The target is a DUF2267 domain-containing protein from Carbonactinospora thermoautotrophica.

Target sequence: MEYFDFVQRVARRTGLDFDSAEGVAVATLRTLADRLSPQEARQLLAQLPGELRGSVPVTRGVNPLDPQAFVCQVAETEHADRETAREHVQAVFTVVRETVSESEMAEVFEALGQEWTDLLGWRAKPHLG

Starting nanobody, numbered sequentially: QVQLQESGGGLVQPGGSLRLSCSASGSIASIRKVGWYRQALGKQRELVANIFDSGKANYIDSVKGRFTISRDNAKNMVYLQMNSLKPEDTAVYFCNAKNFYSRDGGKPDDYWGQGTQVTVSS

Co-folded model of the target and the binder:
């Protein structure tokens, strides 16, 4: 998936302009990269557009955020309330699922765990577009 | 702090060409993304094109194949070559230079120019 298509899909799902949607995407992807191991983060980012990958540093450690703590950290990064940040996180994960292979997305979900099901709205059909 | 100044706007007939220039008062070499936005009367500002420090350029569909963005970090210049102009391209065009992240304790860079008017009318 190309960079503009990725960001435009986030924008449509959030109702944000392109710039705000890009910032939202980067905030969630940086928090996700911190939550995953360095190897898992590199594997995921390798399937994302290079423009976004370059904005997401891979850290040495793992920050073991549960779903609520993840949303809180995204909210702090965006300077948004938790309900708004939750919606942004869901939109970005949906577009990530539409971008990466099914096997890569399954590995990410396994690394996060079953407690993430309510937040992520996991579905067998990844996209319509 | 970086200041941006656009130039090269004007009145042109449909099918014509213009080249916009954006001059930065400081180095843009460390800025990940520079771009052009436009705002038509009564509309929200929209992205037109951007170019990353890697040299990768991206365009919205309505300008792809007609517009070309380029970046000269040595001269602190950003350009937008606009060909095959249409009345729909009429807007104020703004230069932008942006870094998203400030995790290293600095503030994000988000600099805007004052804008230059482009009018496409017969």
């Amino acid at each position: 998936m190309e960079y503009f298509d990725f960001v435009q899909r986030v924008a449509r799902r959030t109702g944000l302009d392109f710039d705000s949607a890009e910032g939202v995407a980067v905030a969630t992807l940086r928090t996700l990269a911190d939550r995953l191991s360095p190897q898992e983060a590199r594997q995921l980012l390798a399937q994302l557009p290079g423009e976004l990958r370059g904005s997401v540093p891979v850290t040495r450690g793992v920050n073991p955020l549960d779903p609520q703590a993840f949303v809180c950290q995204v909210a702090e990064t965006e300077h948004a309330d938790r309900e708004t940040a939750r919606e942004h996180v869901q939109a970005v994960f949906t577009v990530v699922r539409e971008t990466v292979s099914e096997s890569e997305m399954a590995e990410v979900f396994e690394a996060l765990g079953q407690e993430w099901t309510d937040l992520l709205g996991w579905r067998a059909k990844p996209h319509l577009g | 702090q970086v200041q941006l100044q656009e130039s090269g706007g004007g009145l042109v007939q449909p099918g014509g060409s213009l080249r916009l220039s954006c001059s930065a008062s400081g180095s843009i070499a460390s800025i990940r993304k520079v771009g052009w936005y436009r705002q038509a009367l009564g509309k929200q500002r929209e992205l037109v094109a951007n170019i990353f420090d890697s040299g990768k350029a991206n365009y919205i569909d309505s300008v792809k194949g007609r517009f070309t963005i380029s970046r000269d970090n040595a001269k602190n210049m950003v350009y937008l070559q606009m060909n095959s102009l249409k009345p729909e391209d009429t807007a104020v065009y703004f230069c932008n230079a942006k870094n998203f992240y400030s995790r290293d304790g600095g503030k994000p860079d988000d600099y805007w120019g004052q804008g230059t008017q482009v009018t496409v009318s017969s």

All structures and binding outcomes here come from computed predictions, not measurements.

## Variant 1

Q: Is K56N predicted to raise affinity?

A: No, predicted affinity falls. In the binder's CDR2, K56 lies against target E51 and forms a salt bridge with it. Asparagine is shorter and uncharged, so losing that pairing is a likely cause. The variant cannot be placed reliably on the target, and the starting design remains the incumbent.

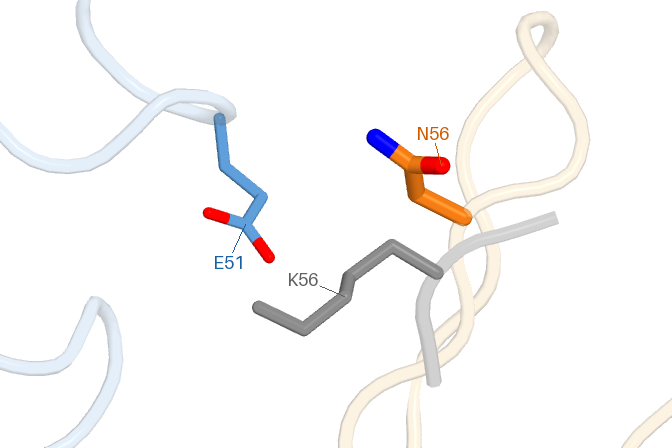
K56N near target E51, with the old side chain gray, the new one orange and target residues blue. Here and below, any dashes link polar atoms that lie close in one sampled model; only those that persist from model to model count as bonds in the text.

## Variant 2

Q: What does K33R + N99G do to the modelled interaction?

A: Nothing notable, so the incumbent stays. In CDR1, K33 forms salt bridges with target D19 and E22, whereas arginine keeps the E22 bridge and hydrogen-bonds to target Y3. CDR3 position 99 has no stable contact either way. The pose shifts: binder Y101 trades target S55 for G23 and V26, binder F100 leaves target E22, and the backbone of binder S102 hydrogen-bonds to target R30. These gains and losses appear to cancel.

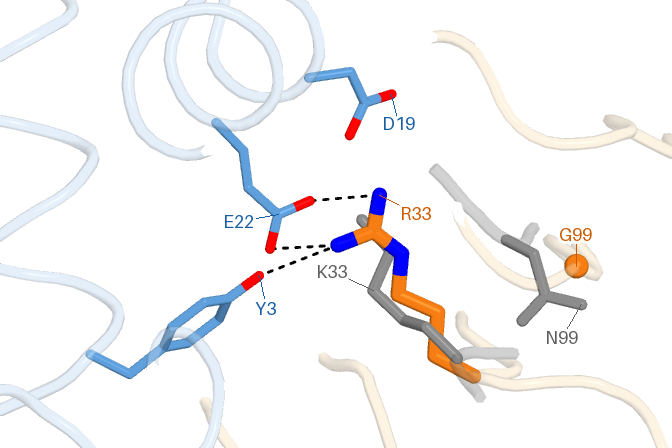
K33R + N99G, with target Y3, D19 and E22.

## Variant 3

Q: If we introduce I31F + K33R + K107R, should we expect improvement?

A: No, expect a decline, and the changes are dropped. Binder I31 in CDR1 and K107 in CDR3 have no lasting target contact, while K33 pairs with target D19 and E22. The variant's pose is uncertain. Arginine at 33 was tolerated in variant 2, so the bulky phenylalanine may disturb CDR1, but no change is isolated.

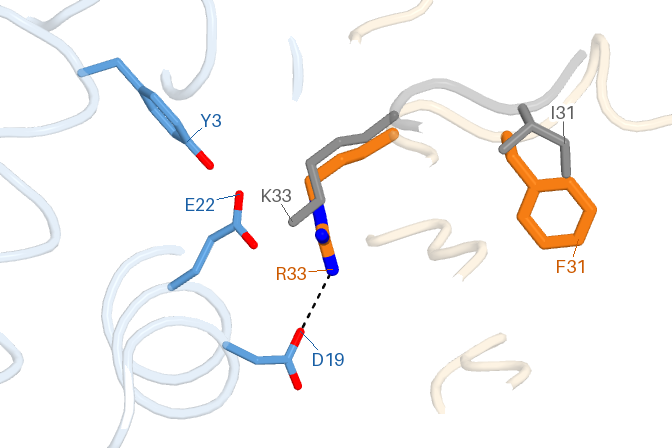
K33R + I31F, with target Y3, D19 and E22.

## Variant 4

Q: True or false: K56R + R103G + D110S strengthens predicted binding.

A: False; it weakens, and the incumbent stands. Arginine preserves the charge with which binder K56 engages target E51, but its broad tip may fit differently. Binder R103 and D110 make no regular contact, though replacing them could reshape CDR3. With no dependable pose, these explanations cannot be separated.

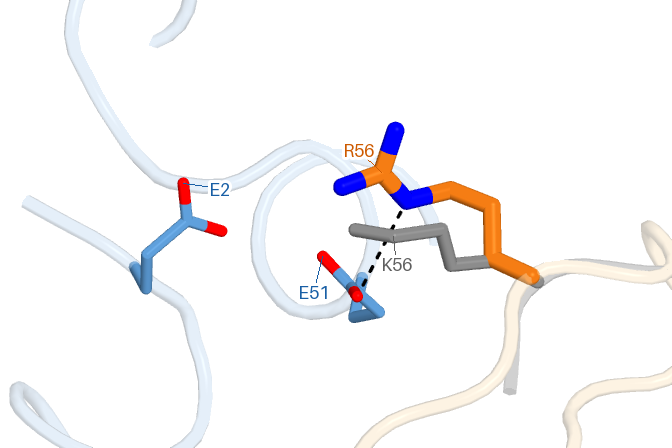
K56R, with target E2 and E51.

## Variant 5

Q: How would modelled binding shift with F52M + N58I + R103Q?

A: It would weaken greatly, so none is kept. In CDR2, F52 rests against target Y3 and E51, while N58 touches target Y3 and F4 and hydrogen-bonds to E51. Methionine lacks the flat ring, and isoleucine cannot make that side-chain bond. The new pose is unresolved, but these losses seem likelier causes than the change at binder R103, which has no steady partner.

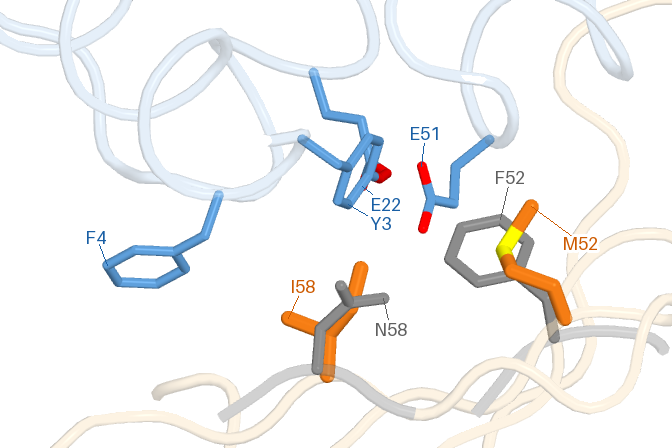
N58I + F52M, with target Y3, F4, E22 and E51.

## Variant 6

Q: Is N50S + Y59N + F100R a predicted gain in affinity?

A: No, it is a large predicted loss, and the incumbent stays. In CDR2, N50 hydrogen-bonds to target Y3, and Y59 grazes target F4. In CDR3, F100 lies against target E22 and G23. Serine may be too short to reach, and arginine may fit poorly despite the nearby acid, but no trustworthy pose emerges to settle it.

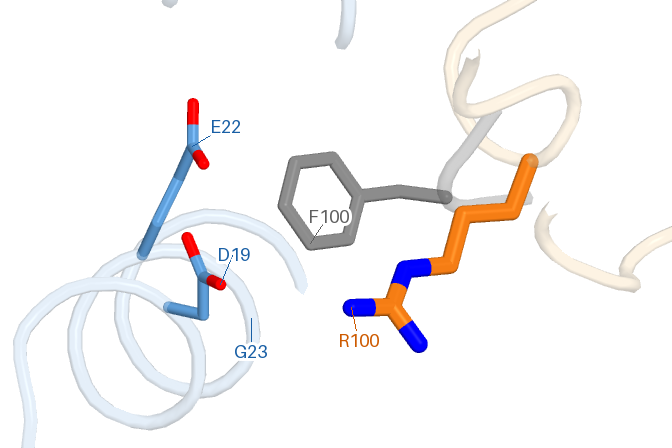
F100R, with target D19, E22 and G23.

## Variant 7

Q: What does F100G + R103P + K107R do to the predicted interaction?

A: It tightens it, making this the new incumbent. All three changes are in CDR3. Glycine gives up the contacts of F100 with target E22 and G23, P103 just brushes target R30, and position 107 still has no steady partner.

Elsewhere, binder R32 gains a salt bridge and Y101 a hydrogen bond to target E22, and binder K33 hydrogen-bonds to target Y3. Binder R32 and Y101 lose touch with target G54 and S55, respectively. Removing the ring and adding a rigid proline may help the loop settle, though the credit belongs to the set.

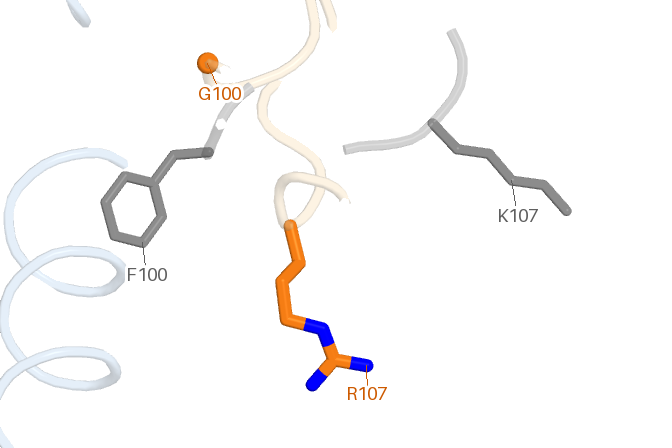
F100G + K107R, with the old binder laid onto the new pose and no target residue close enough to draw.

## Variant 8

Q: If we now introduce K33R + N99G, should we expect improvement?

A: Yes, improvement is expected, and both changes join the incumbent. Binder R33 keeps the lysine's hydrogen bond to target Y3 and salt bridge with E22, while position 99 still makes no stable contact. Binder N50 gains contact with target F4 and binder N58 a hydrogen bond to target E51, while binder R32 loses its bridge to target E22. The same pair was neutral in variant 2, so its benefit seems to depend on the altered CDR3.

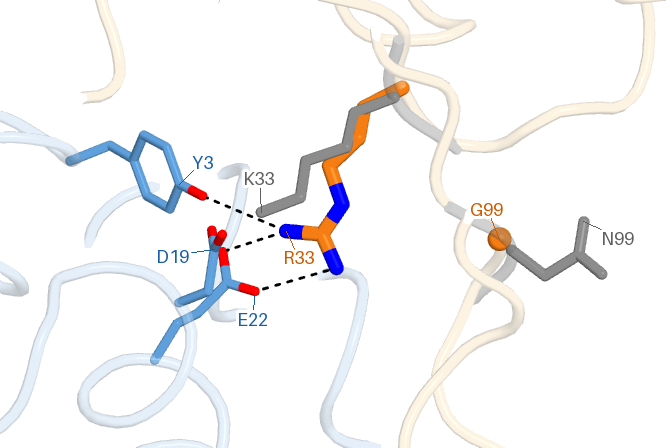
K33R + N99G, with target Y3, D19 and E22.

## Variant 9

Q: True or false: N58Y + Y101N strengthens modelled binding.

A: False; it weakens sharply, and neither is kept. Binder Y101 lies across target E22, G23 and V26, hydrogen-bonding to E22 and the G23 backbone, while its own backbone bonds to target R30. Asparagine cannot cover that much surface. Tyrosine at binder position 58 may meanwhile crowd target Y3, F4 and E51. The pose is uncertain, and either change could be responsible.

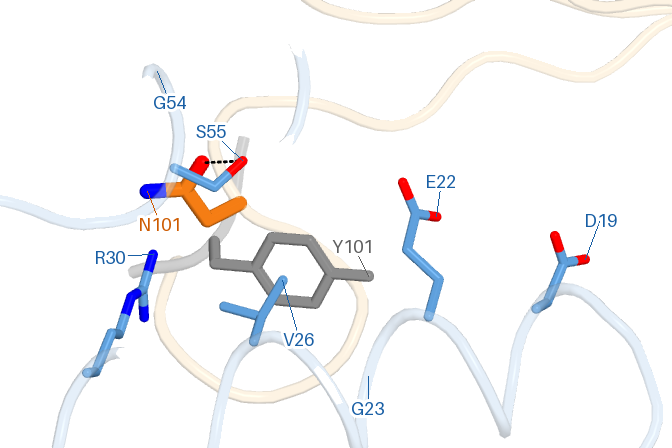
Y101N, with target D19, E22, G23, V26, R30, G54 and S55.

## Variant 10

Q: How would predicted binding shift with Y101R + G105E?

A: It would fall steeply, leaving the incumbent in place. Arginine removes the binder's ring from target G23 and V26 and may bring positive charge near target R30. Binder G105 only skims target R30 and T77, and glutamate adds bulk and restricts the loop. No reliable pose results, but both Y101 replacements accompany large losses, suggesting that the tyrosine matters.

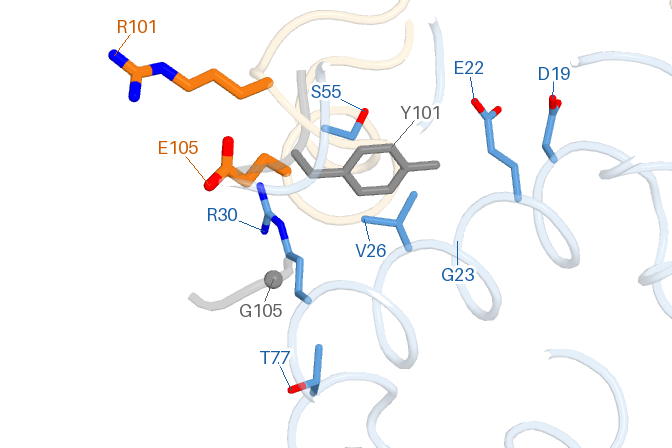
Y101R + G105E, with target residues including E22, G23, V26, R30 and T77.

## Variant 11

Q: Is D104S predicted to raise affinity?

A: No, predicted affinity is essentially unchanged, and D104 stays. This CDR3 aspartate makes only glancing contact with target T77, and serine makes none consistently. Its charge appears to contribute little.

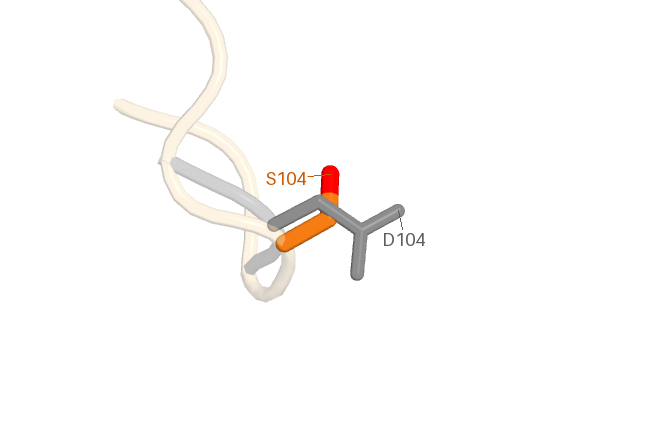
D104S, with no target residue close enough to draw.

## Variant 12

Q: What does R32F + R33G + R107K do to the modelled interaction?

A: It loosens it greatly, so the incumbent stands. Binder R32 hydrogen-bonds to the backbone of target E51, and binder R33 engages target Y3 and E22. Neither replacement side chain can make those bonds. Position 107 has no steady partner to lose. Removing the salt bridge with target E22 is a plausible cause, but the pose is unresolved and no change is isolated.

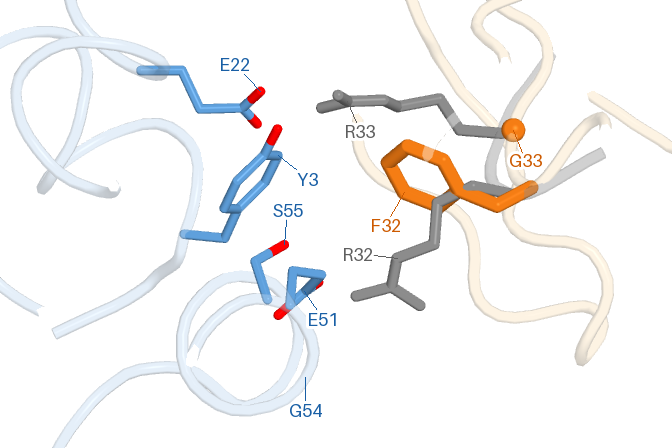
R32F + R33G laid onto the earlier design's pose, with target Y3, E22, E51, G54 and S55.

## Variant 13

Q: If we introduce N58Y + R107N, should we expect improvement?

A: No, expect a large decline, and both are dropped. The variant cannot be placed with confidence. Binder R107 has no lasting contact, whereas N58 fits against target Y3 and F4 and bonds to E51. Every variant replacing N58 fares far worse, which suggests a need for a compact polar side chain, although each carries other changes too.

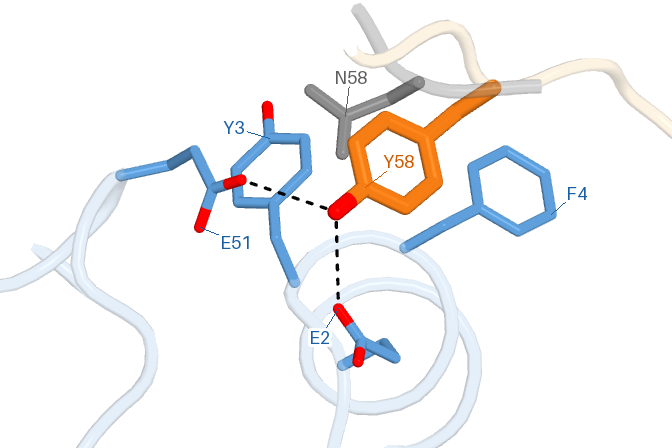
N58Y, with target E2, Y3, F4 and E51.

## Variant 14

Q: True or false: R107Q strengthens predicted binding.

A: False; it weakens, and R107 is retained. Neither side chain contacts the target steadily. Binder R32 and R33 even gain salt bridges with target E22 and D19, respectively, and binder K56 settles against target E51. The contacts do not explain the decline. Arginine may support the loop's shape or attract the acidic surface from a distance.

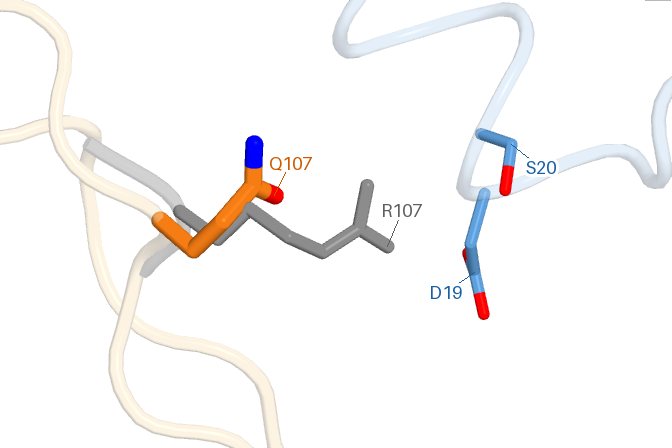
R107Q, with target D19 and S20.

## Variant 15

Q: How would modelled binding shift with R32D?

A: It would strengthen, and this becomes the incumbent. Binder R32 gives up its hydrogen bond to the backbone of target E51, and aspartate finds no steady partner. Binder K56, however, gains close contact with target E51. Perhaps removing the long arginine lets the lysine fit better, though that contact also appears in the weaker variant 14 and so cannot be the whole explanation.

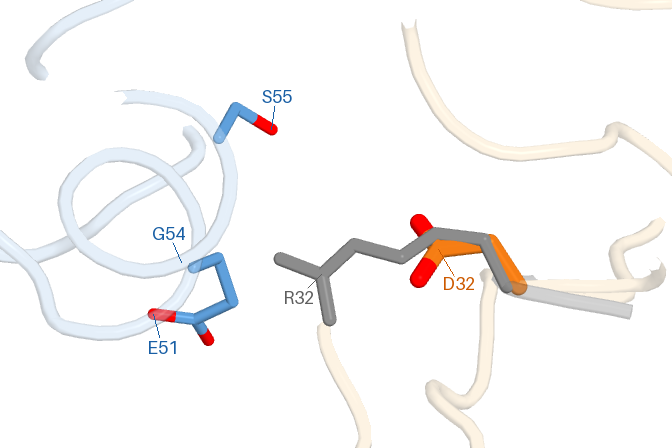
R32D, with target E51, G54 and S55.

## Variant 16

Q: Is D53S a predicted gain in affinity?

A: No, predicted affinity stays about the same, and the incumbent is unchanged. Neither aspartate nor serine at this CDR2 position contacts the target consistently, which fits the neutral result.

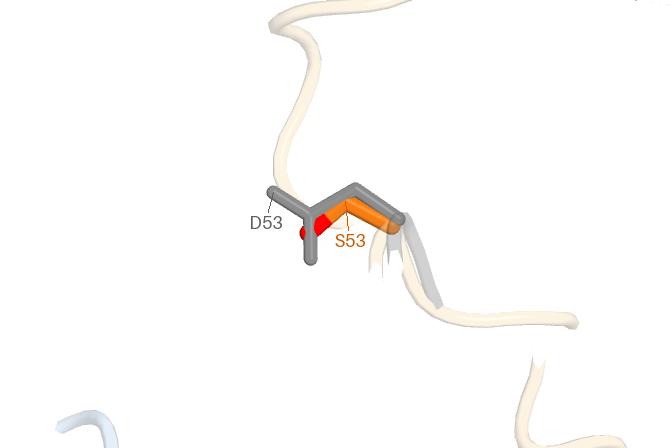
D53S, with no target residue close enough to draw.

## What the predictions favor

The best design is variant 15, carrying R32D + K33R + N99G + F100G + R103P + K107R. It is predicted to bind far better than the start, with a confidently modelled interface.

Final sequence: QVQLQESGGGLVQPGGSLRLSCSASGSIASIDRVGWYRQALGKQRELVANIFDSGKANYIDSVKGRFTISRDNAKNMVYLQMNSLKPEDTAVYFCNAKGGYSPDGGRPDDYWGQGTQVTVSS

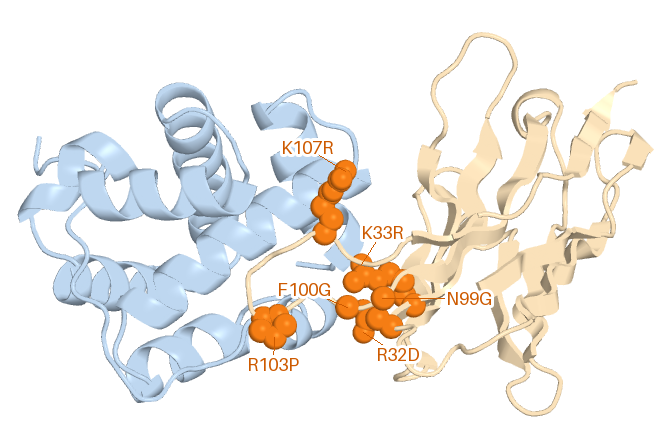
The final complex, with the target pale blue, the binder pale orange and side chains that differ from the start as orange spheres.

The predictions favor positive side chains facing the target's acids: binder R33 pairs with target E22, binder K56 with target E2 and E51, and binder K98 with target D19. Framework Y37 also hydrogen-bonds to that aspartate.

The target's aromatic patch suits close-fitting, largely nonpolar partners. Binder L47, N50 and I60 meet target F4, with L47 also reaching target F18, while binder F52 lies against target Y3 and E51. Compact binder N58 touches target Y3 and F4 and bonds to E51.

In CDR3, the models favor tyrosine at 101, covering target E22, G23 and V26, beside the backbone bond from binder S102 to target R30. Away from steady contact, they favor the combination of binder G99, G100 and P103, aspartate over arginine at 32, and arginine over glutamine at 107. Binder positions 53 and 104 tolerate serine.

They argue against removing the positive charge at binder position 33 or 56 and against replacing F52, N58 or Y101, although only K56N among these is tested alone.